# Redesigning a minibinder against ribosomal protein bS6

The most distinctive residue of this site is a tryptophan, the only one in the target's sequence. It sits on a strand, among the aromatic, aliphatic and charged side chains of a mixed surface. The target is small ribosomal subunit protein bS6 from a Pelagibacteraceae bacterium, shown perhaps as a single domain. The structures and the binding effects described here are all computed, not measured, and may be mistaken.

Target sequence: MTKFEAVILLSPEISTTVRSDIVNSFNDLISDSSGKIIANEDWGLRDLIYKIDNFSKAFYNFFQIEIDGNKIENIKKTINQNENFIRHIFVKVDNHQELPTKLNYEKK

Starting minibinder: QEDIVPELGTPEQQARVRRLDRLLDRYEARTGRRAYPRSARKLFRRGILGYYPDEVDEIRRALEAAQ

The predicted pose of the binder on its target:
Amino acid sequence: MTKFEAVILLSPEISTTVRSDIVNSFNDLISDSSGKIIANEDWGLRDLIYKIDNFSKAFYNFFQIEIDGNKIENIKKTINQNENFIRHIFVKVDNHQELPTKLNYEKK
Amino acid sequence: QEDIVPELGTPEQQARVRRLDRLLDRYEARTGRRAYPRSARKLFRRGILGYYPDEVDEIRRALEAAQ
Repeated sequence: MTKFEAVILLSPEISTTVRSDIVNSFNDLISDSSGKIIANEDWGLRDLIYKIDNFSKAFYNFFQIEIDGNKIENIKKTINQNENFIRHIFVKVDNHQELPTKLNYEKK
Repeated sequence: QEDIVPELGTPEQQARVRRLDRLLDRYEARTGRRAYPRSARKLFRRGILGYYPDEVDEIRRALEAAQ
């Protein structure tokens, strides 16, 4: 098992319910690959520096995961088939940082 | 709307992100804390996620105070 951070960028046009369903489906993708979600964090609706799929904003969802690195490419392929996912990144880390991050969404 | 410093584009914008990365490395070395997660830093470098100048200034000031 290797430690990764994942950030999933979702369409700004989806409802809260659809967004929740997508987060749950991401959890299932990780579990089905014998991985584990350690924690996740909602970064909210944020600007994109350049337009992606003609959107200027996206919902950012952050995950701390542990999974065999050889499973990541198949997870990316599944994500790429879903039009609600705008972008994804996975970054290998030595240790998971304490939450919350500076990007955590705060209601004001 | 808040100001956002873009990553992609001109060499000047790319230099700003490199300076940010060095600042964040120093901050972590000095404090033991990650001001931004590794994934956010990758998003900055790829020109997808922007960072706010006042947040960077807060990090710089916190680093100076930790001296």

The tryptophan is W43. Near it on the target's strands lie V7, Y60, F62 and I89, with the charged E5, R46, D47 and R87 among them; loops add I49, Y50 and K102. In the starting design, the binder's helix 2 sets L43 against V7, Y60 and I89, while S39 hydrogen-bonds to E5. The loop before that helix places P37 on W43 and F62, and the loop after it brings I48 and L49 to Y50 and Y60. This design is the first baseline.

## Trial 1: R38F and I48L

R38 opens the binder's helix 2, where its backbone hydrogen-bonds to the target's E5 and its side chain lies on V93. I48, in the following loop, touches Y50 and shares a backbone hydrogen bond with I49. Changing both leaves predicted affinity about level, and the baseline stands. F38 keeps both of R38's contacts, while L48 moves to I52 and gains a backbone hydrogen bond to Y60. The likely reason is that both positions keep a sizeable nonpolar surface.

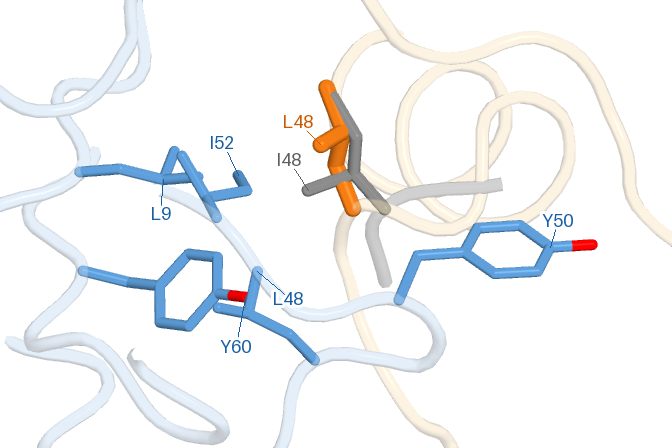
Close-up of I48L, with the old side chain in gray, the new one in orange and the target's L9, L48, Y50, I52 and Y60 in blue. Only one of the repeated predictions is pictured each time, with dashes for its possible hydrogen bonds; some don't hold up in repeat predictions, and the text doesn't count them.

## Trial 2: I4R and L43I

I4 lies in the binder's first loop without a steady target contact; L43 sits mid-interface on V7, Y60 and I89. With both changed, the design comes out behind in the prediction, and the baseline is kept. I43 holds all three of its predecessor's contacts. R4 reaches the target's R87, where two positive charges now sit close together, a plausible cost, although the trial cannot separate it from L43I.

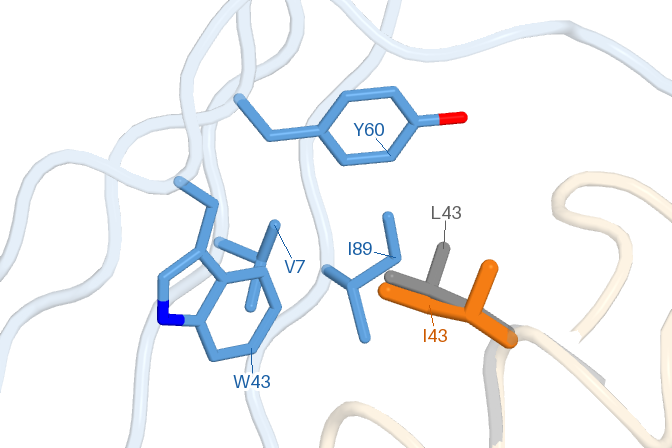
Close-up of L43I, with the target's V7, W43, Y60 and I89.

## Trial 3: G47I and I48Y

G47 only grazes the target's I49 and Y50, and its neighbor I48 has the contacts described in trial 1. The predicted effect of changing the pair is negative, so neither change is carried forward. Yet I47 rests on I49 and Y50, and Y48 keeps the backbone bond to I49, touches I52 and R87, and hydrogen-bonds to R87. The contacts do not explain the loss.

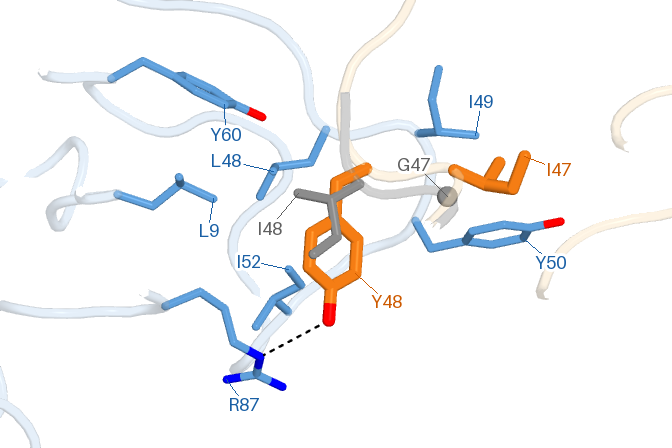
Close-up of G47I and I48Y, with the target's L9, L48, I49, Y50, I52, Y60 and R87.

## Trial 4: R34Y and I48M

R34, in the loop before helix 2, hydrogen-bonds through its side chain to the backbone of the target's N95 and lies on Q97. It changes together with I48. Predicted binding is essentially unchanged, and the baseline remains. Y34 keeps Q97 but loses the bond to N95; M48 leaves Y50 for L9 and R87, with a backbone hydrogen bond to Y60. Losses and gains may simply offset each other.

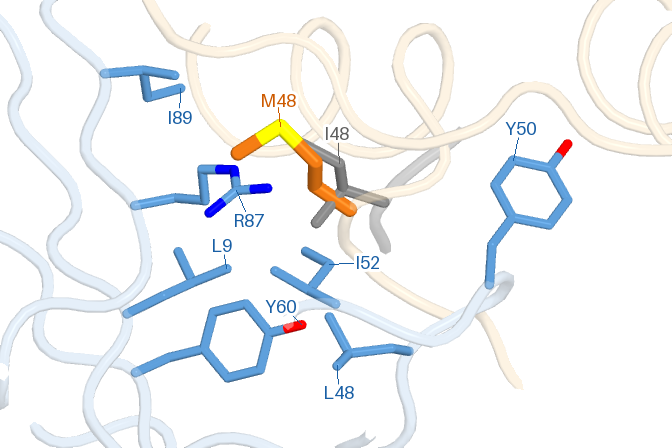
Close-up of I48M, with the target's L9, L48, Y50, I52, Y60, R87 and I89.

## Trial 5: L43H and G47A

Here L43, on V7, Y60 and I89, becomes histidine, and G47, at the edge of I49 and Y50, becomes alanine. Predicted binding is far weaker, and the baseline is retained. The model offers no placement reliable enough to read contacts from. A polar ring suits the nonpolar V7 and I89 poorly, which may contribute, but G47A is not tested apart from it.

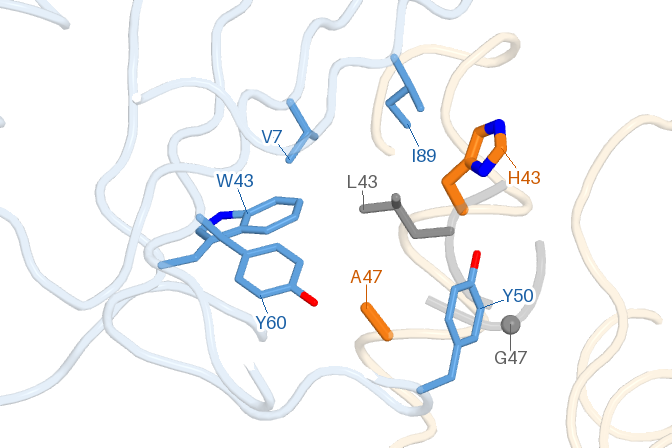
Close-up of L43H and G47A, the variant laid onto the earlier design's pose, with the target's V7, W43, Y50, Y60 and I89.

## Trial 6: L8P and Y51G

L8, in the loop ahead of helix 1, covers the target's Y50. Y51, in the loop after helix 2, has no steady target contact. Together the changes are expected to reduce affinity, and the baseline stays put. P8 makes a backbone hydrogen bond to Y50, but the side-chain packing there is gone, and I48 also loses its hold on Y50. Less nonpolar cover over that ring is a reasonable explanation.

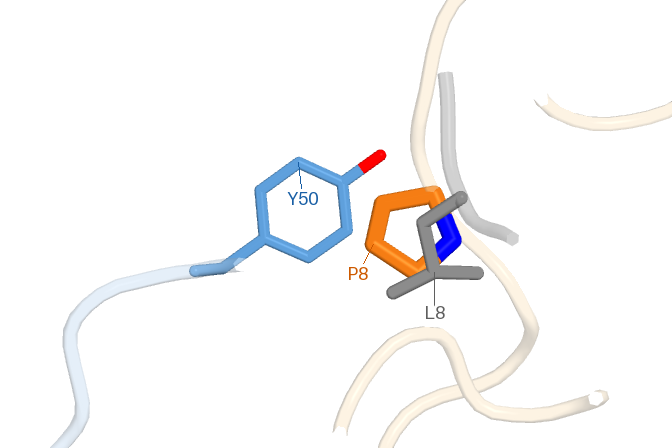
Close-up of L8P, with the target's Y50.

## Trial 7: P37L and I48L

P37 touches four target residues, W43, F62, T101 and L103, and is changed alongside I48. The design falls far behind in the prediction, leaving the baseline as it was. No trustworthy pose shows what L37 or L48 does. Because I48L also appears in trial 1, which is level, P37L is the likelier source of trouble, though it is never tried alone.

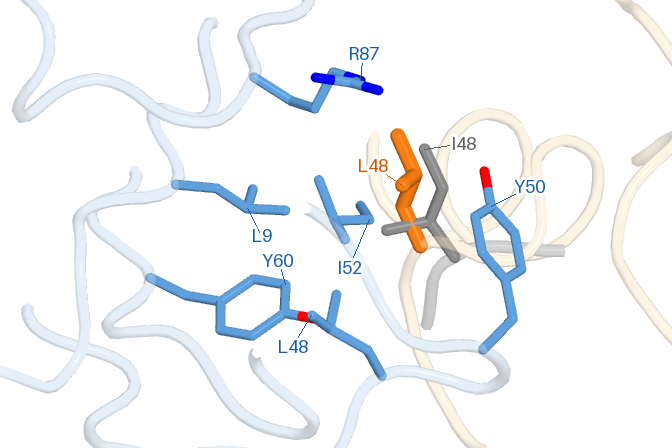
Close-up of I48L, with the target's L9, L48, Y50, I52, Y60 and R87.

## Trial 8: P6E, L23A and R38A

Neither P6, in the first loop, nor L23, in helix 1, touches the target steadily, whereas R38 bonds to E5 through its backbone and lies on V93. The three changes are expected to reduce affinity greatly, and the baseline survives. A38 keeps the backbone bond but loses V93, as a short side chain might. Elsewhere, the binder's E7 and E55 form salt bridges with the target's R87 and R46, while K42 loses I89. The new charge pairs evidently do not rescue the design, and the blame cannot be divided.

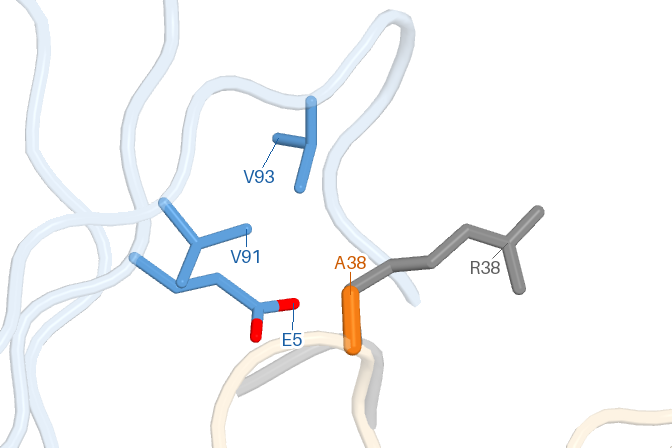
Close-up of R38A, with the target's E5, V91 and V93.

## Trial 9: E7Q and I48M

E7, in the first loop, has no steady target contact in the baseline; I48 again gives way to methionine. The prediction barely distinguishes this design from the baseline, which is kept. Q7 remains without a contact, and M48 again touches L9 and R87 and bonds through its backbone to Y60. Methionine is nonpolar like isoleucine, which probably helps position 48 accept it.

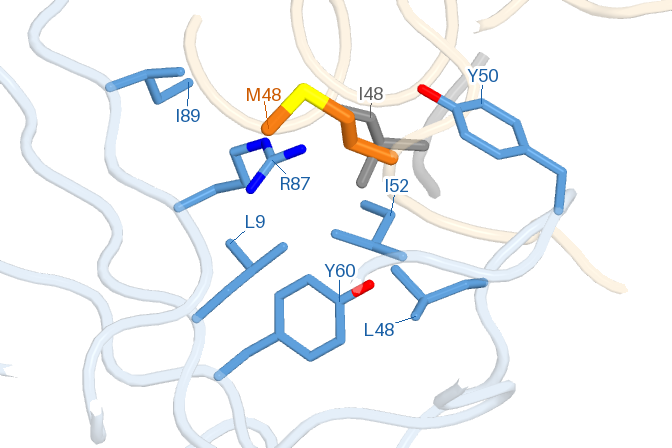
Close-up of I48M, with the target's L9, L48, Y50, I52, Y60, R87 and I89.

## Trial 10: I48L and L49M

I48 sits by Y50 and bonds to I49 through its backbone, while its neighbor L49 rests on Y60. Changed together, they come out ahead in the prediction, and both are carried into a new baseline. L48 forms a backbone hydrogen bond to Y60, and M49 touches W43 as well as Y60. The binder's Y52 also settles on R46 and hydrogen-bonds to the backbone of D47. Methionine's long, nonpolar side chain plausibly suits the two aromatic residues, but the gain belongs to the pair.

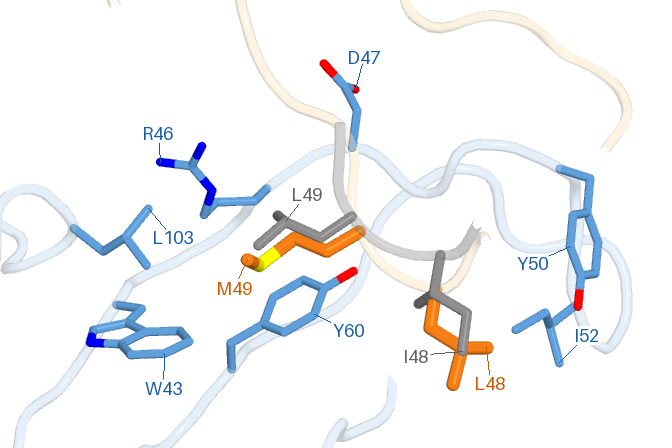
Close-up of I48L and L49M, with the target's W43, R46, D47, Y50, I52, Y60 and L103.

## Trial 11: A35G and L43E

A35, in the loop before helix 2, makes slight contact with the target's K102. L43 still occupies its place on V7, Y60 and I89. The predicted effect of changing both is strongly negative, and the trial 10 design remains the baseline. With no dependable pose, the new contacts are unknown. A negative charge among largely nonpolar neighbors is a probable cost of E43, though A35G may share the blame.

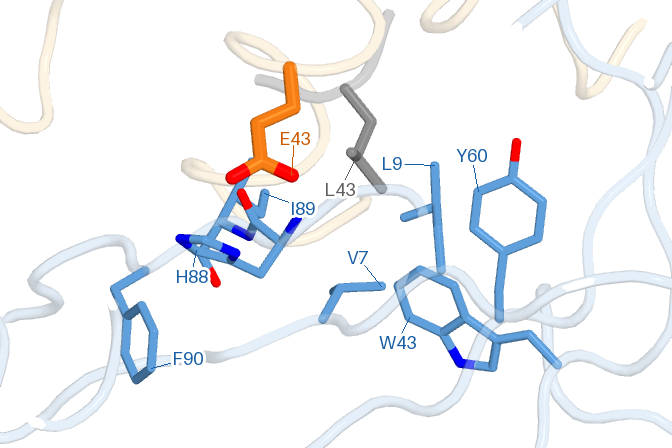
Close-up of L43E, the variant laid onto the earlier design's pose, with the target's V7, L9, W43, Y60, H88, I89 and F90.

## Trial 12: V5M, A35F and F44K

V5, in the first loop, and F44, in helix 2, have no steady target contact; A35 only brushes K102. Even so, predicted binding is much weaker with all three changed, and the baseline holds. Again the model settles on no credible pose, so the contacts give no explanation. One possibility is that F44 supports the binder's own fold, where a charged lysine would fit badly.

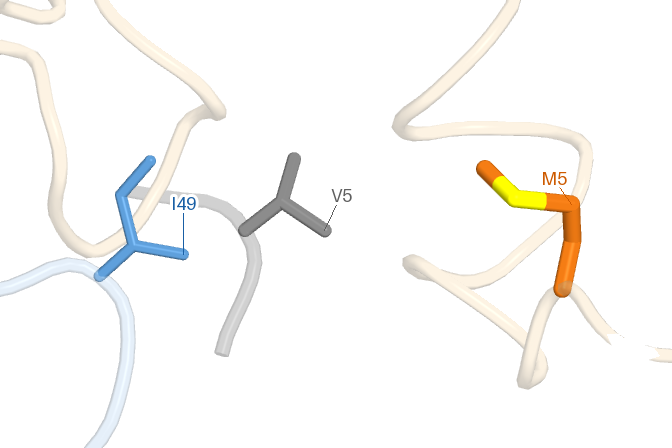
Close-up of V5M, the variant laid onto the earlier design's pose, with the target's I49.

## Trial 13: I4W and P37Y

I4 is still free of steady target contact, while P37 now lies on W43, F62, Q97 and T101. The double change is expected to reduce affinity, and the baseline is unchanged. W4 finds no contact. Y37 keeps W43, F62 and T101, adds E5 and E41, and hydrogen-bonds to E41, but loses Q97; R34 also loses its bond to N95. The added contacts do not account for the result.

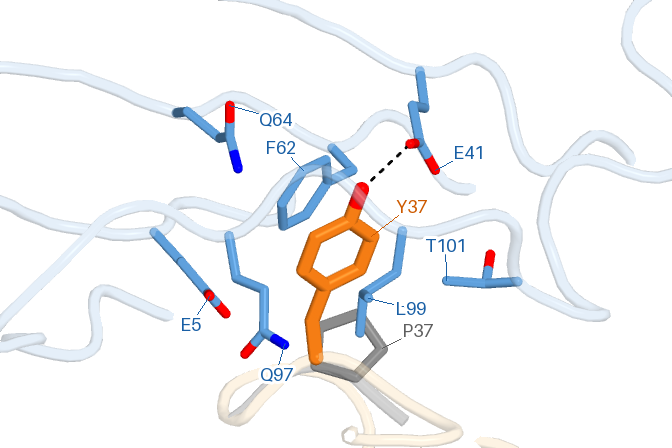
Close-up of P37Y, with the target's E5, E41, F62, Q64, Q97, L99 and T101.

## Trial 14: L8F and A62E

L8 covers Y50, and A62, in the binder's helix 3, touches nothing on the target. This pair is expected to enhance affinity, and both changes join the baseline. F8 spans I49 and Y50, while E62 forms a salt bridge with K102, though E58 loses its own bridge to that lysine. A larger aromatic surface and a well-placed negative charge both suit their surroundings; their shares are not separated.

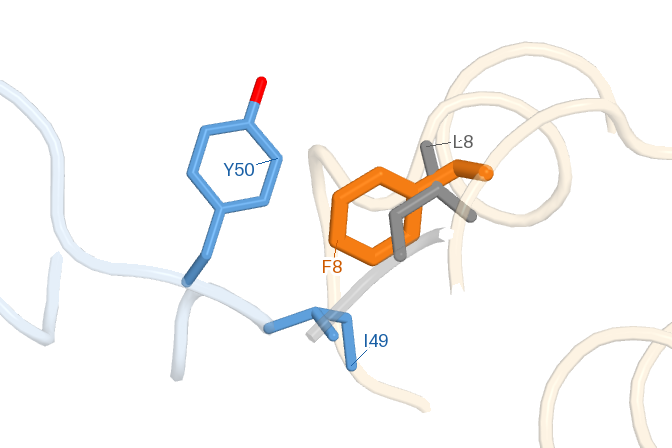
Close-up of L8F, with the target's I49 and Y50.

## Trial 15: G9L, R46Q and I59L

G9, beside F8, has no steady target contact. The binder's R46, in helix 2, just reaches Y50, and I59, in helix 3, lies on K102. With all three changed, predicted binding is stronger, and they enter the baseline. L9 now covers Y50, Q46 stays peripheral, and L59 keeps K102. Q13 also gains contact with I49, including a side-chain hydrogen bond to its backbone. The extra nonpolar cover from L9 is a likely contributor, not a proven one.

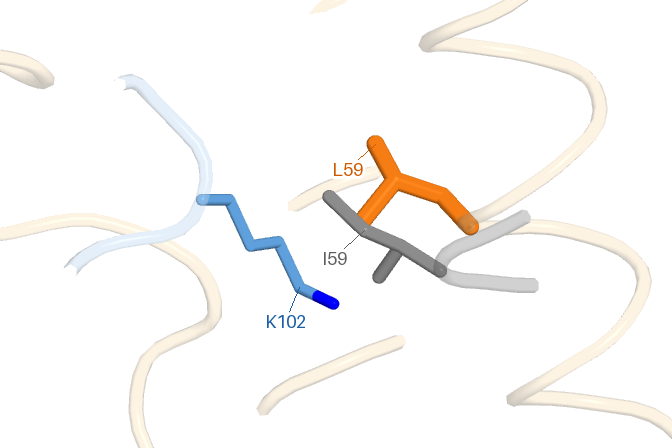
Close-up of I59L, with the target's K102.

## Trial 16: Q13N, R16I and E62Y

Q13 and R16, both in helix 1, lie on the target's I49, with Q13 also bonding to its backbone; E62 pairs with K102. Changing all three puts the design far behind in the prediction, and the baseline is kept. None of the replacements has a steady target contact, and L9 loses Y50. Y62 cannot supply the negative charge that E62 offers K102, which is one plausible part of a shared loss.

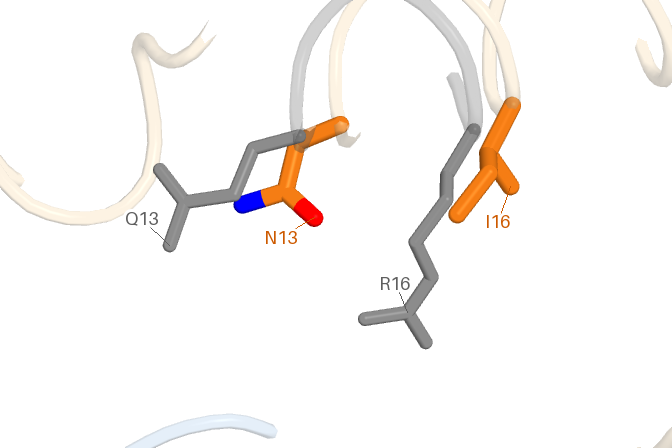
Close-up of Q13N and R16I, the old binder laid onto the new pose, with no target residue close enough to be drawn.

## Trial 17: F8L and R16A

F8 lies on Y50 and R16 on I49. The predicted effect of shortening both is negative, so the baseline again remains. L8 still touches Y50, but A16 reaches nothing, and Q13 loses both its contacts with I49. L9 gains I49 without making up the difference. Reduced side-chain cover of this loop is the simplest reading.

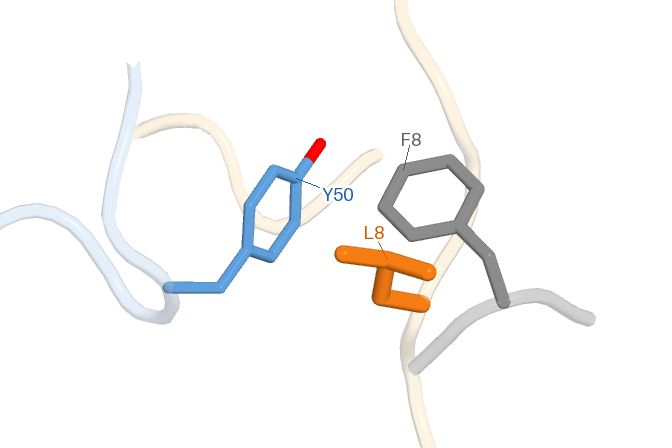
Close-up of F8L, with the target's Y50.

## The final design

The best design is therefore the one from trial 15. It carries L8F, G9L, R46Q, I48L, L49M, I59L and A62E, and its predicted binding is far stronger than that of the starting design.

Final minibinder: QEDIVPEFLTPEQQARVRRLDRLLDRYEARTGRRAYPRSARKLFRQGLMGYYPDEVDELRRELEAAQ

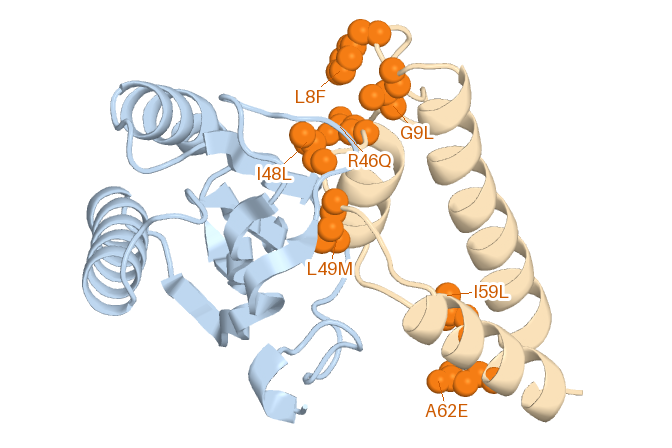
The whole final complex, with the target in pale blue, the binder in pale orange and the side chains that differ from the start as orange spheres.

## What this target wants from a binder

The predictions favor a nonpolar center. Position 43 faces V7, Y60 and I89, and leucine serves it best so far: histidine and glutamate appear in heavy losses and isoleucine in a milder one, always with another change. Position 37, against W43 and F62, favors proline, since leucine and tyrosine both appear in losing pairs. Position 48 accepts isoleucine, leucine or methionine, while tyrosine fares worse alongside G47I. Methionine at 49, touching W43 and Y60, belongs to a winning pair.

Around I49 and Y50, the predictions favor broad cover: phenylalanine at 8, leucine at 9, and Q13 and R16 retained. Proline at 8 and the return to leucine there both accompany losses. At K102, acidic side chains from helix 3 suit the positive charge, as E58 and E62 do in the final model; E55 does the same for R46. Near R87, added positive charge is best avoided.

At the start of helix 2, the backbone of residue 38 bonds to E5 whichever side chain is tried. Phenylalanine is tolerated there, while alanine appears only in a heavily losing trio. Two cautions remain. Residues without target contacts, such as F44, may still matter, and a new contact does not guarantee a gain, as G47I with I48Y shows.